The target is an ERCC4 domain-containing protein from Anaerotignum, possibly a single domain of it, and the binder is a helical minibinder of 92 residues.

Target sequence: MILLEDTRQQAQKHRAKHEWFAAHDVEVVRTKLVVGDYSLPTDQSVCIDTKAGLLEICGNVTQQHRRFVEELDLAKRLGIQLIILCEEDGIAALEDVKHWSNPRLWHSPKALTGEKLYKILKSIEERHGCRFLFCRKADAGQMIVKLLAAGKAMDGERHG

Starting binder: DAEEELELLERAIASMDPGDARELRRELREAIKSPEFRDAIARISAASSNIAEKLISFGQLFLNHLDPEKYKRYRKKLSEAVRRVLKEMEKQ

Folding the sequences together gives this model.
């Protein structure tokens, strides 16, 4: 199987994914992608953007909000379904974010609560058309392949 | 060697409306100058023995080289042209 990885991905920060790919005969080809971090070479209608955890997402929706939503809006304009795959142990679905204890609240009372973050992410899905999905960091490589294969299968099964 | 599949991509571009074909030929000449583009082409060529997979992949890599306005303009048109070339090859 061939998988495209965007050249902006730093390999040493994604070791678990690369180890999984190597162990499962996934040939990773580094190239420029229009949006996101991972796509199939034969069907780029679905693209995966990985996040290292909910703390990174907090930065995206506060300090980096303009840049973050610009990429979401670009994907929407181009007809690309962008999936934001968050590698956060202990979170399996967007609903679980409500109960996430943001460790930054210990030292920063203005940091986002899980409940506030959940509302923000739901609003972003509705306004900008992305999907927020979650997995353990150890499962990210497998989940990327699964999500891209599922997008291809759904595309082949659509009837109009 | 990826030259055959790149020639097939050029053939697909040539089958499009003349104005679109002229613009995409210029863009392909620029994309080929990129070492990153050439490296990705070579790696896909080495990893696949399926001509259809390679041609479709090269078309997608080429689209990713375009600015977003041109990507949106040409994504469907180029995909259709690639499909035409693949069907012509099946008859030969």
């Amino acid at each position: 199987m061939i998988l495209l990885e965007d050249t902006r991905q730093q390999a040493q920060k994604h070791r678990a994914k690369h180890e999984w790919f190597a162990a499962h005969d996934v040939e990773v080809v580094r190239t420029k992608l229009v949006v996101g971090d991972y796509s199939l070479p034969t069907d780029q209608s679905v693209c995966i953007d990985t996040k290292a955890g909910l703390l990174e997402i907090c930065g995206n929706v506060t300090q980096q909000h303009r840049r973050f939503v610009e990429e979401l809006d670009l994907a929407k304009r181009l007809g690309i379904q962008l999936i934001i795959l968050c590698e956060e142990d202990g979170i399996a679905a967007l609903e679980d974010v409500k109960h996430w204890s943001n460790p930054r609240l210990w030292h920063s009372p203005k940091a986002l609560t899980g409940e506030k973050l959940y509302k923000i992410l739901k609003s972003i899905e509705e306004r900008h058309g992305c999907r927020f999905l979650f997995c353990r960091k150890a499962d990210a490589g497998q989940m990327i392949v699964k999500l891209l294969a599922a997008g291809k299968a759904m595309d082949g099964e659509r009837h109009g | 060697d990826a030259e055959e599949e790149l020639e097939l991509l050029e053939r697909a571009i040539a089958s499009m409306d003349p104005g679109d074909a002229r613009e995409l030929r210029r863009e392909l000449r620029e994309a080929i100058k990129s070492p990153e583009f050439r490296d990705a082409i070579a790696r896909i060529s080495a990893a696949s023995s399926n001509i259809a997979e390679k041609l479709i992949s090269f078309g997608q890599l080429f689209l990713n080289h375009l600015d977003p306005e041109k990507y949106k303009r040409y994504r469907k048109k180029l995909s259709e042209a690639v499909r035409r070339v693949l069907k012509e090859m099946e008859k030969q």

The site on the target spans strands (Ile2, Leu4, Glu27 to Thr31), loops (Lys32 to Val34, Pro41, Thr42, Gln44, Ile80) and the helical residues Leu74 and Leu78. The binder faces it with helices 3, 4 and 5. All structures and binding effects here are predicted by a model, and none is an experimental result. Each step is compared with the working design, the best so far.

Step 1 makes Tyr71→Phe and Lys72→Ala in helix 5, and is predicted to improve binding. Phe71 keeps the tyrosine's contacts with target Val34, Leu78 and Ile80 and adds Gln44. A ring without a hydroxyl plausibly suits this mostly nonpolar patch, though the swaps are not tested separately. Position 72 is peripheral with either side chain. The binder's Asn64 also moves its backbone hydrogen bond from target Lys32 to Val34. Both swaps enter the working design.

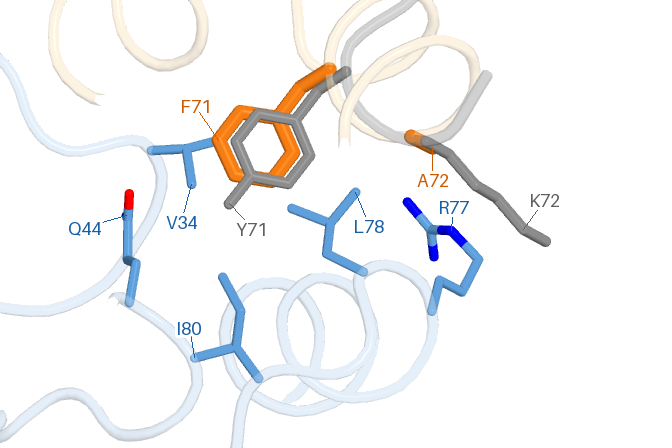
Tyr71→Phe and Lys72→Ala beside target Val34, Gln44, Arg77, Leu78 and Ile80, with old side chains gray, new ones orange and target residues blue. Here and below, any dashes link polar atoms that lie close in one sampled model; the discussion ignores those that don't recur across predictions.

Step 2, Arg75→Gln with Glu88→Gln in helix 5, is favored by the calculation. Arg75 hydrogen-bonds to the target backbone at Gln44, Leu78 and Gly79, whereas Gln75 only grazes Leu78. Position 88 has no lasting contact in either form. The contacts do not explain the gain, but they suggest the arginine's bonds are dispensable. Both swaps are carried forward.

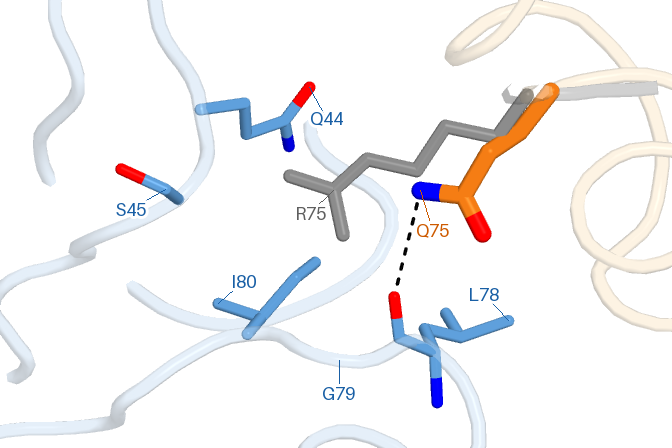
Arg75→Gln near target Gln44, Leu78 and Gly79.

Step 3 pairs Arg43→Lys in helix 3 with Gln60→Asn in helix 4, and is predicted to be neutral. Lys43 stays against target Val29 but gives up the arginine's salt bridge to Glu27 and hydrogen bond to the Val28 backbone. The shorter Asn60 bonds to the backbone of target Pro41 in place of Gln44, which it still touches. These polar links appear adaptable. The working design is unchanged.

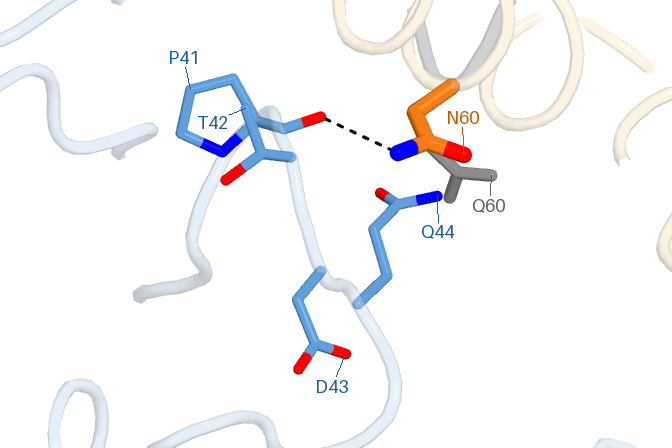
Gln60→Asn with target Pro41, Thr42, Asp43 and Gln44.

In step 4, Ala47→Leu in helix 3 and Phe71→Tyr leave the modelled interaction about as strong as before. Leu47 extends from target Ile2 to Glu27, while Tyr71 holds Val34 and Leu78 but loses Gln44 and Ile80. The binder's Asn64 and Pro68 also let go of target Val34. A gain might be offsetting a loss, or both effects may be small. Neither swap is kept.

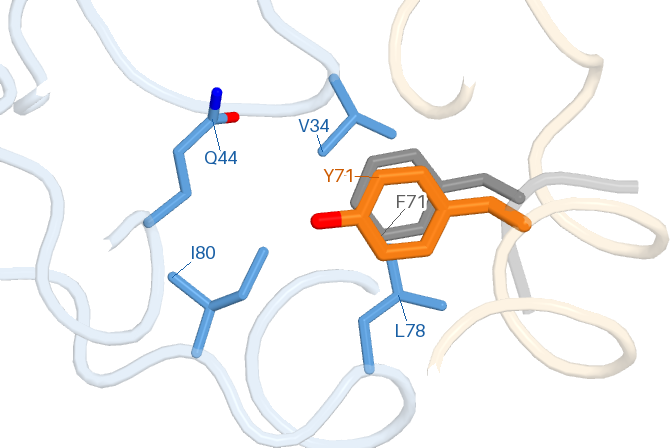
Phe71→Tyr among target Val34, Gln44, Leu78 and Ile80.

Step 5 introduces Glu53→Asp and Leu61→Ile in helix 4, with no clear change in predicted binding. Asp53 rests against target Thr42 as the glutamate does. Ile61 retains target Leu4 but loses Thr31. Both swaps preserve the side chain's chemical character, which may be why they are tolerated. They are not adopted.

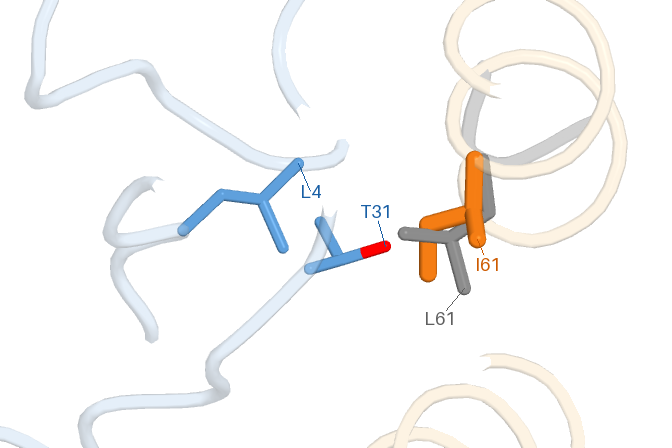
Leu61→Ile next to target Leu4 and Thr31.

Step 6 combines Arg43→Lys with Ala47→Leu, and the calculation has no preference. Lys43 again keeps only target Val29, and Leu47 again spans Ile2 and Glu27. Each swap has now been neutral with different partners, so the leucine's extra reach seems to add little, and is unlikely to have masked a large penalty in step 4. The working design stands.

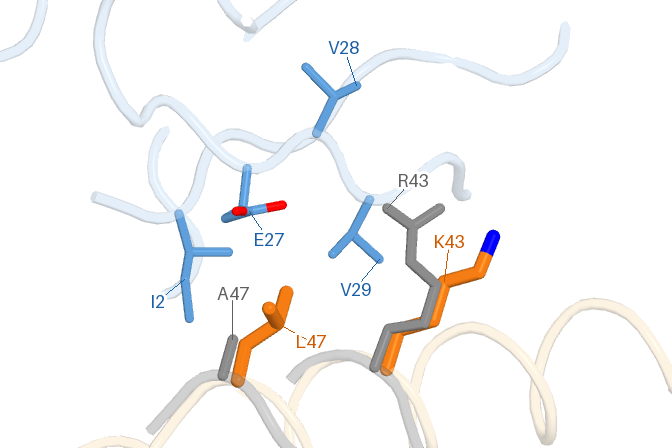
Arg43→Lys and Ala47→Leu along target Ile2, Glu27, Val28 and Val29.

Step 7, Ile44→Thr in helix 3 with Asn64→Asp in helix 4, is predicted to impair binding severely. The smaller, polar Thr44 loses the isoleucine's hold on target Ile2 and Val29. Asn64 lies against target Leu33 and hydrogen-bonds to Gln44 and the Val34 backbone, but Asp64 merely brushes Lys32, and the binder shifts position. Aspartate lacks the amide's hydrogen-bond donor, so either swap could be responsible. Both are dropped.

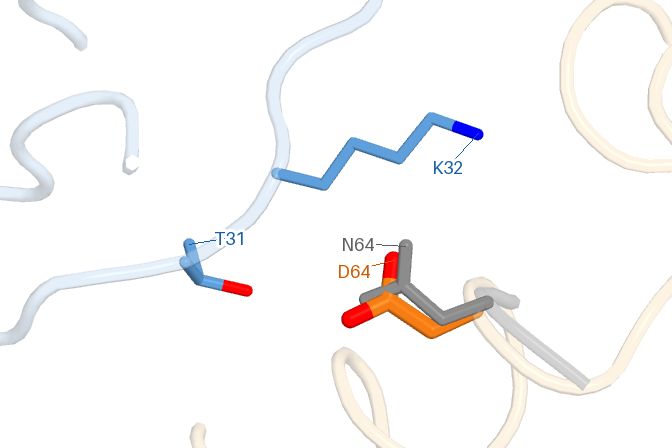
Asn64→Asp near target Thr31 and Lys32, with the old binder laid onto the new pose.

Step 8 tries Ser57→Leu in helix 4 with Phe71→Tyr, and is strongly disfavored by the calculation. The model cannot place the binder reliably, so there are no new contacts to read. Since Tyr71 is tolerated in step 4, suspicion falls on Leu57, which may be too bulky for the spot where serine meets target Pro41. The pair is discarded.

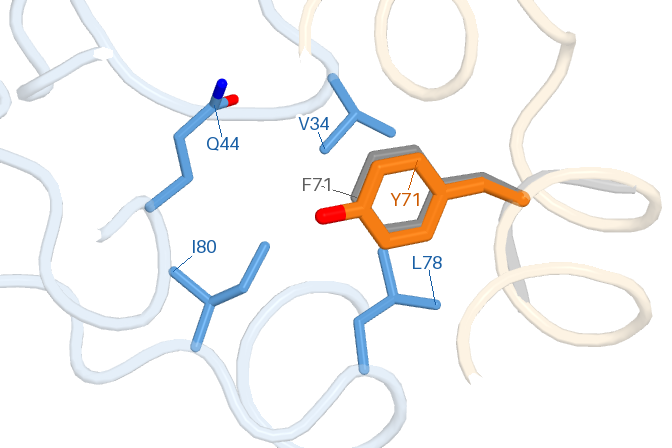
Phe71→Tyr with target Val34, Gln44, Leu78 and Ile80.

With Ala40→Ser and Pro68→Arg in step 9, the modelled interaction gets much weaker. Ser40, in helix 3, turns a glancing contact into a hydrogen bond to the backbone of target Arg30. Arg68, in helix 5, keeps target Leu74 but loses Val34, and the binder's Asn64 loses its bond to that valine too. A compact, rigid proline may fit here better than a long charged chain, although the serine cannot be cleared. Neither swap is retained.

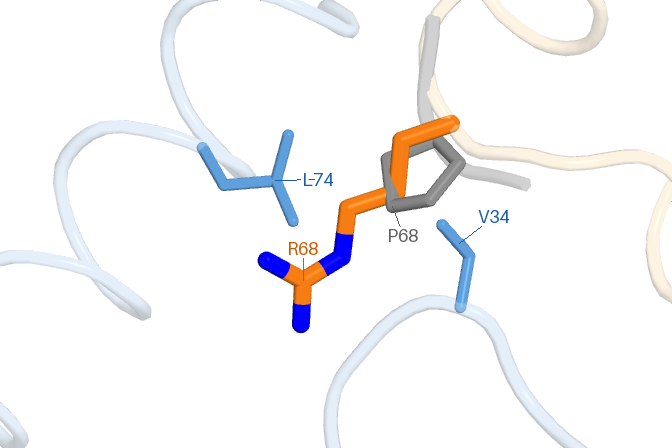
Pro68→Arg beside target Val34 and Leu74.

Step 10, Ala40→Tyr with Asn64→Asp, is predicted to be highly deleterious. Tyr40 lies against target Val29 and bonds to the Arg30 backbone, while Asp64 trades the asparagine's partners for hydrogen bonds to target Thr31 and the Lys32 backbone. The binder shifts, gaining contacts around target Met1 and Ile2 but pulling its Ala47, Ser57 and Leu61 away from their partners. The new bonds apparently do not make up for the original fit, and the variant is set aside.

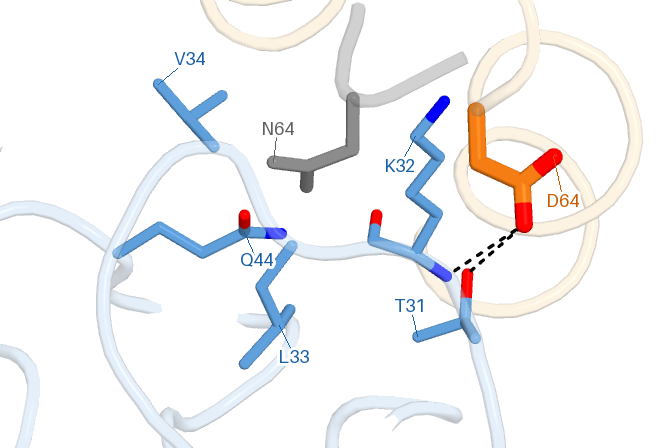
Asn64→Asp along target Thr31 to Val34 and Gln44.

Step 11 makes Ile56→Val and Asn64→Gly in helix 4, and predicted binding falls sharply. Val56 preserves the contact with target Thr42. Gly64 has no side chain to engage target Leu33, Val34 or Gln44, and only skims Lys32. Glycine also tends to loosen helices, making it the likelier cause. Both swaps are dropped.

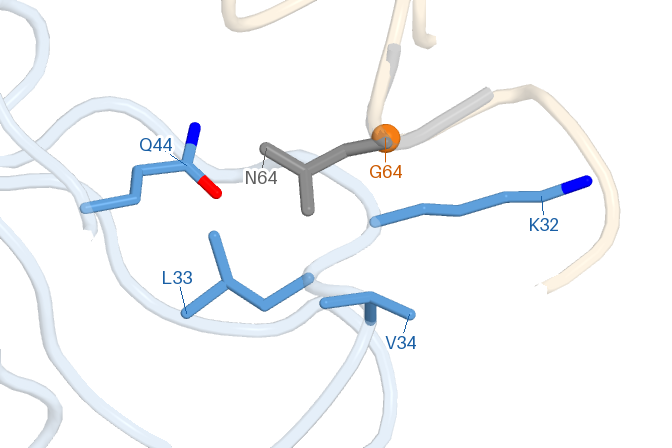
Asn64→Gly with target Lys32, Leu33, Val34 and Gln44.

In step 12, Ala40→Val and Pro68→Asp are heavily disfavored by the calculation. Val40 makes no lasting contact. Asp68 forms a salt bridge with target Lys32 but abandons Val34 and Leu74, and the binder slides, losing contacts with target Thr42 and Pro41. As in step 9, a charge seems a poor substitute for proline's nonpolar ring, but position 40 again changes alongside it. The working design stays.

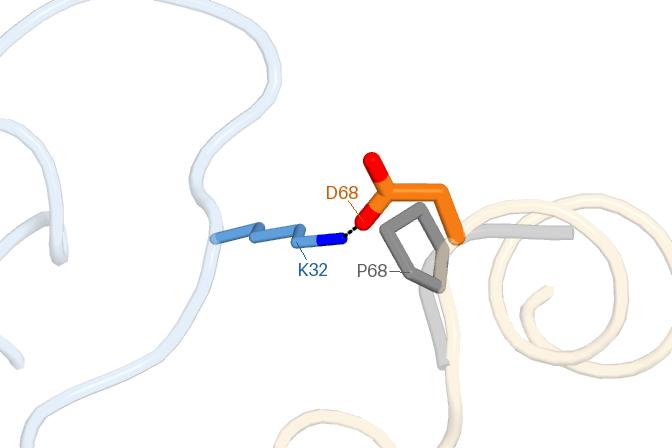
Pro68→Asp and target Lys32, with the old binder laid onto the new pose.

Step 13, Arg43→Ser with Gln75→Met, is predicted to impair binding. Ser43 keeps target Val29 and loses the links to Glu27 and Val28, while Met75 grazes target Leu78 much as glutamine does. Lysine gives up the same links in neutral steps, so their loss alone is a poor explanation. A long, positive side chain at 43 may matter, or the methionine may be at fault. Neither is kept.

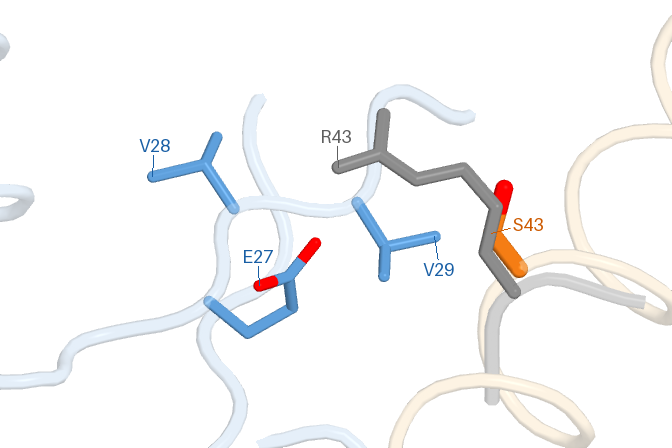
Arg43→Ser opposite target Glu27, Val28 and Val29.

Step 14 brings Leu66→Phe, in the loop before helix 5, together with Phe71→Glu, and the modelled interaction becomes far weaker. Position 66 stays in marginal contact with target Lys32. Glu71 loses target Gln44, Leu78 and Ile80 and scarcely reaches Val34. The binder moves, and its Asn64 leaves target Leu33 and Val34. A carboxylate probably cannot replace an aromatic ring on this greasy patch. The swaps are rejected.

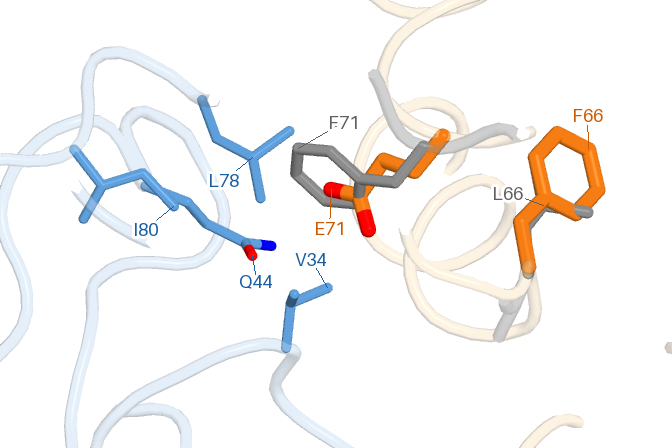
Phe71→Glu and Leu66→Phe, with target Val34, Gln44, Leu78 and Ile80.

Step 15, Leu61→Ala with Asn64→Gln, is predicted to be very deleterious. No dependable bound arrangement emerges. Alanine is probably too short to cover target Leu4 and Thr31 as leucine does, and glutamine sets the amide at 64 one carbon farther out, but their effects cannot be separated. The working design is unchanged.

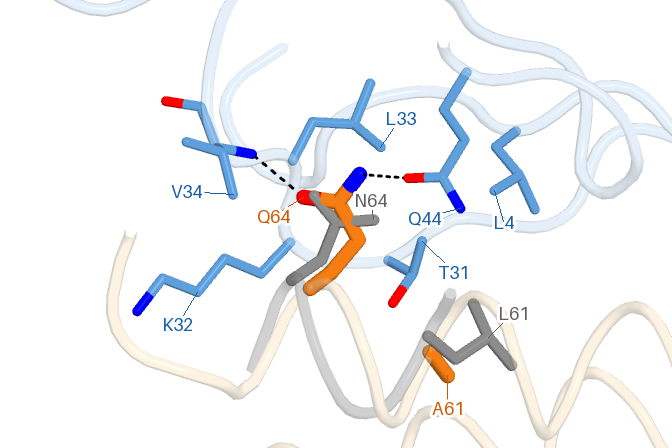
Leu61→Ala and Asn64→Gln with target Leu4, Thr31 to Val34 and Gln44.

For step 16, Ser34→Asn in a binder loop and Lys91→Arg in helix 5 are predicted to be neutral. Neither position has a stable contact with the target before or after, which fits the result, although the binder's Glu53 slips off target Thr42. The swaps are not carried forward.

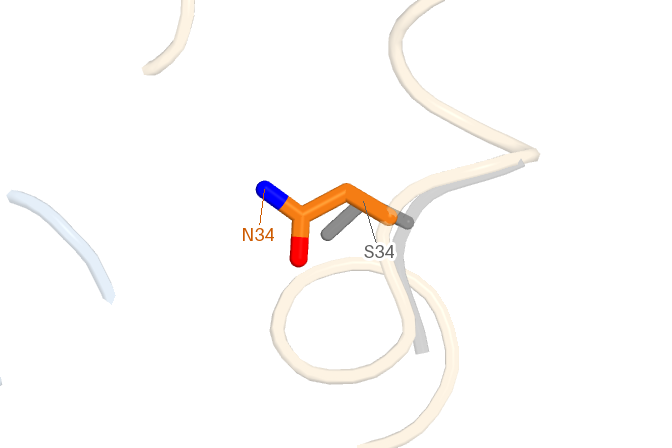
Ser34→Asn, with no target residue close enough to be drawn.

Step 17 joins Asn64→Gln to Phe71→Tyr, and is predicted to impair binding greatly. Gln64 keeps target Leu33 and the hydrogen bonds to Val34 and Gln44. However, Tyr71 retains only target Leu78, and the binder's Pro68 loses Val34. Given that tyrosine is tolerated in step 4, the longer amide may be keeping its bonds at the expense of helix 5's fit. Both swaps are dropped.

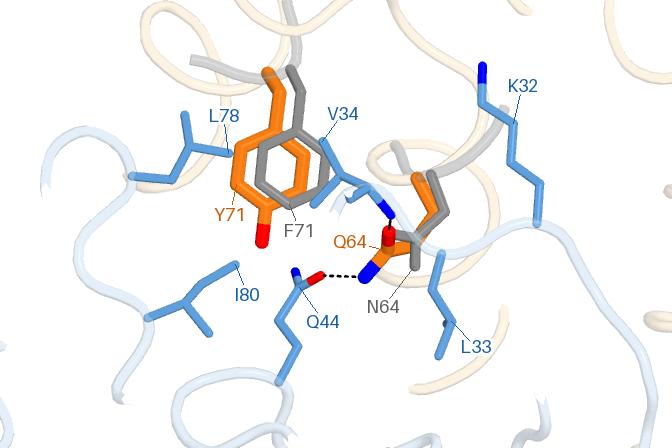
Asn64→Gln and Phe71→Tyr with target Lys32 to Val34, Gln44, Leu78 and Ile80.

In step 18, Leu66→Met and Gln75→Phe make the modelled interaction much weaker. Their faint contacts, with target Lys32 and Leu78 respectively, disappear, as does the bond from the binder's Asn64 to target Val34. That bond also goes in neutral steps 3 and 4, so the contacts do not account for so large a drop. Neither swap is adopted.

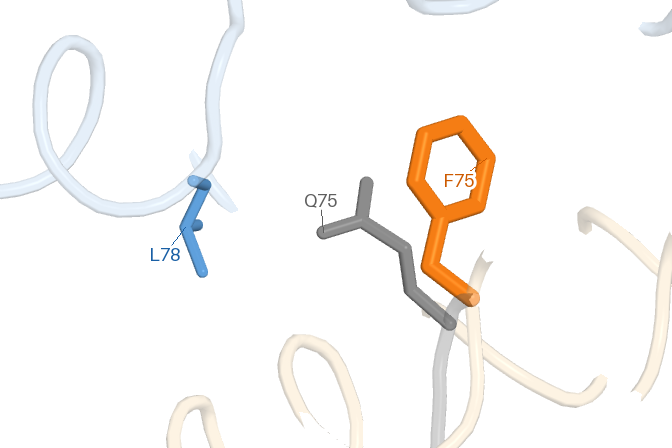
Gln75→Phe near target Leu78.

The best design overall comes from step 2 and carries Tyr71→Phe, Lys72→Ala, Arg75→Gln and Glu88→Gln. It is predicted to bind far better than the start, with a confidently modelled interface.

Final binder: DAEEELELLERAIASMDPGDARELRRELREAIKSPEFRDAIARISAASSNIAEKLISFGQLFLNHLDPEKFARYQKKLSEAVRRVLKQMEKQ

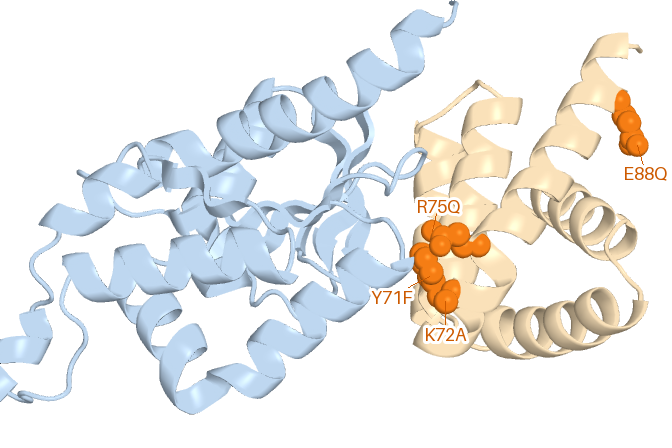
The final complex, with the target pale blue, the binder pale orange and side chains that differ from the start as orange spheres.

Against this target, the predictions favor nonpolar coverage on both sides of a well-fitted amide. That amide is the binder's Asn64, which bonds to target Val34 and Gln44. Every variant with aspartate, glycine or glutamine there is strongly disfavored, though always alongside another swap. On one side, binder position 71 suits an aromatic ring, preferably phenylalanine, over target Val34, Leu78 and Ile80, with Pro68 against Val34 and Leu74. On the other, the binder's Ile44 covers target Ile2 and Val29, and leucine or isoleucine at 61 covers Leu4. The calculation also favors a small residue at binder position 57 facing target Pro41, arginine or lysine at 43, and glutamine at 75, while positions 47, 53 and 60 tolerate the modest changes tried.

With the same caution about paired swaps, the predictions argue against charges at binder positions 68 and 71, shrinking 44 or 61, replacing Ala40 or Leu66, and large nonpolar residues at 57 or 75. They give no reward for a new hydrogen bond or salt bridge that comes with the loss of the existing nonpolar fit.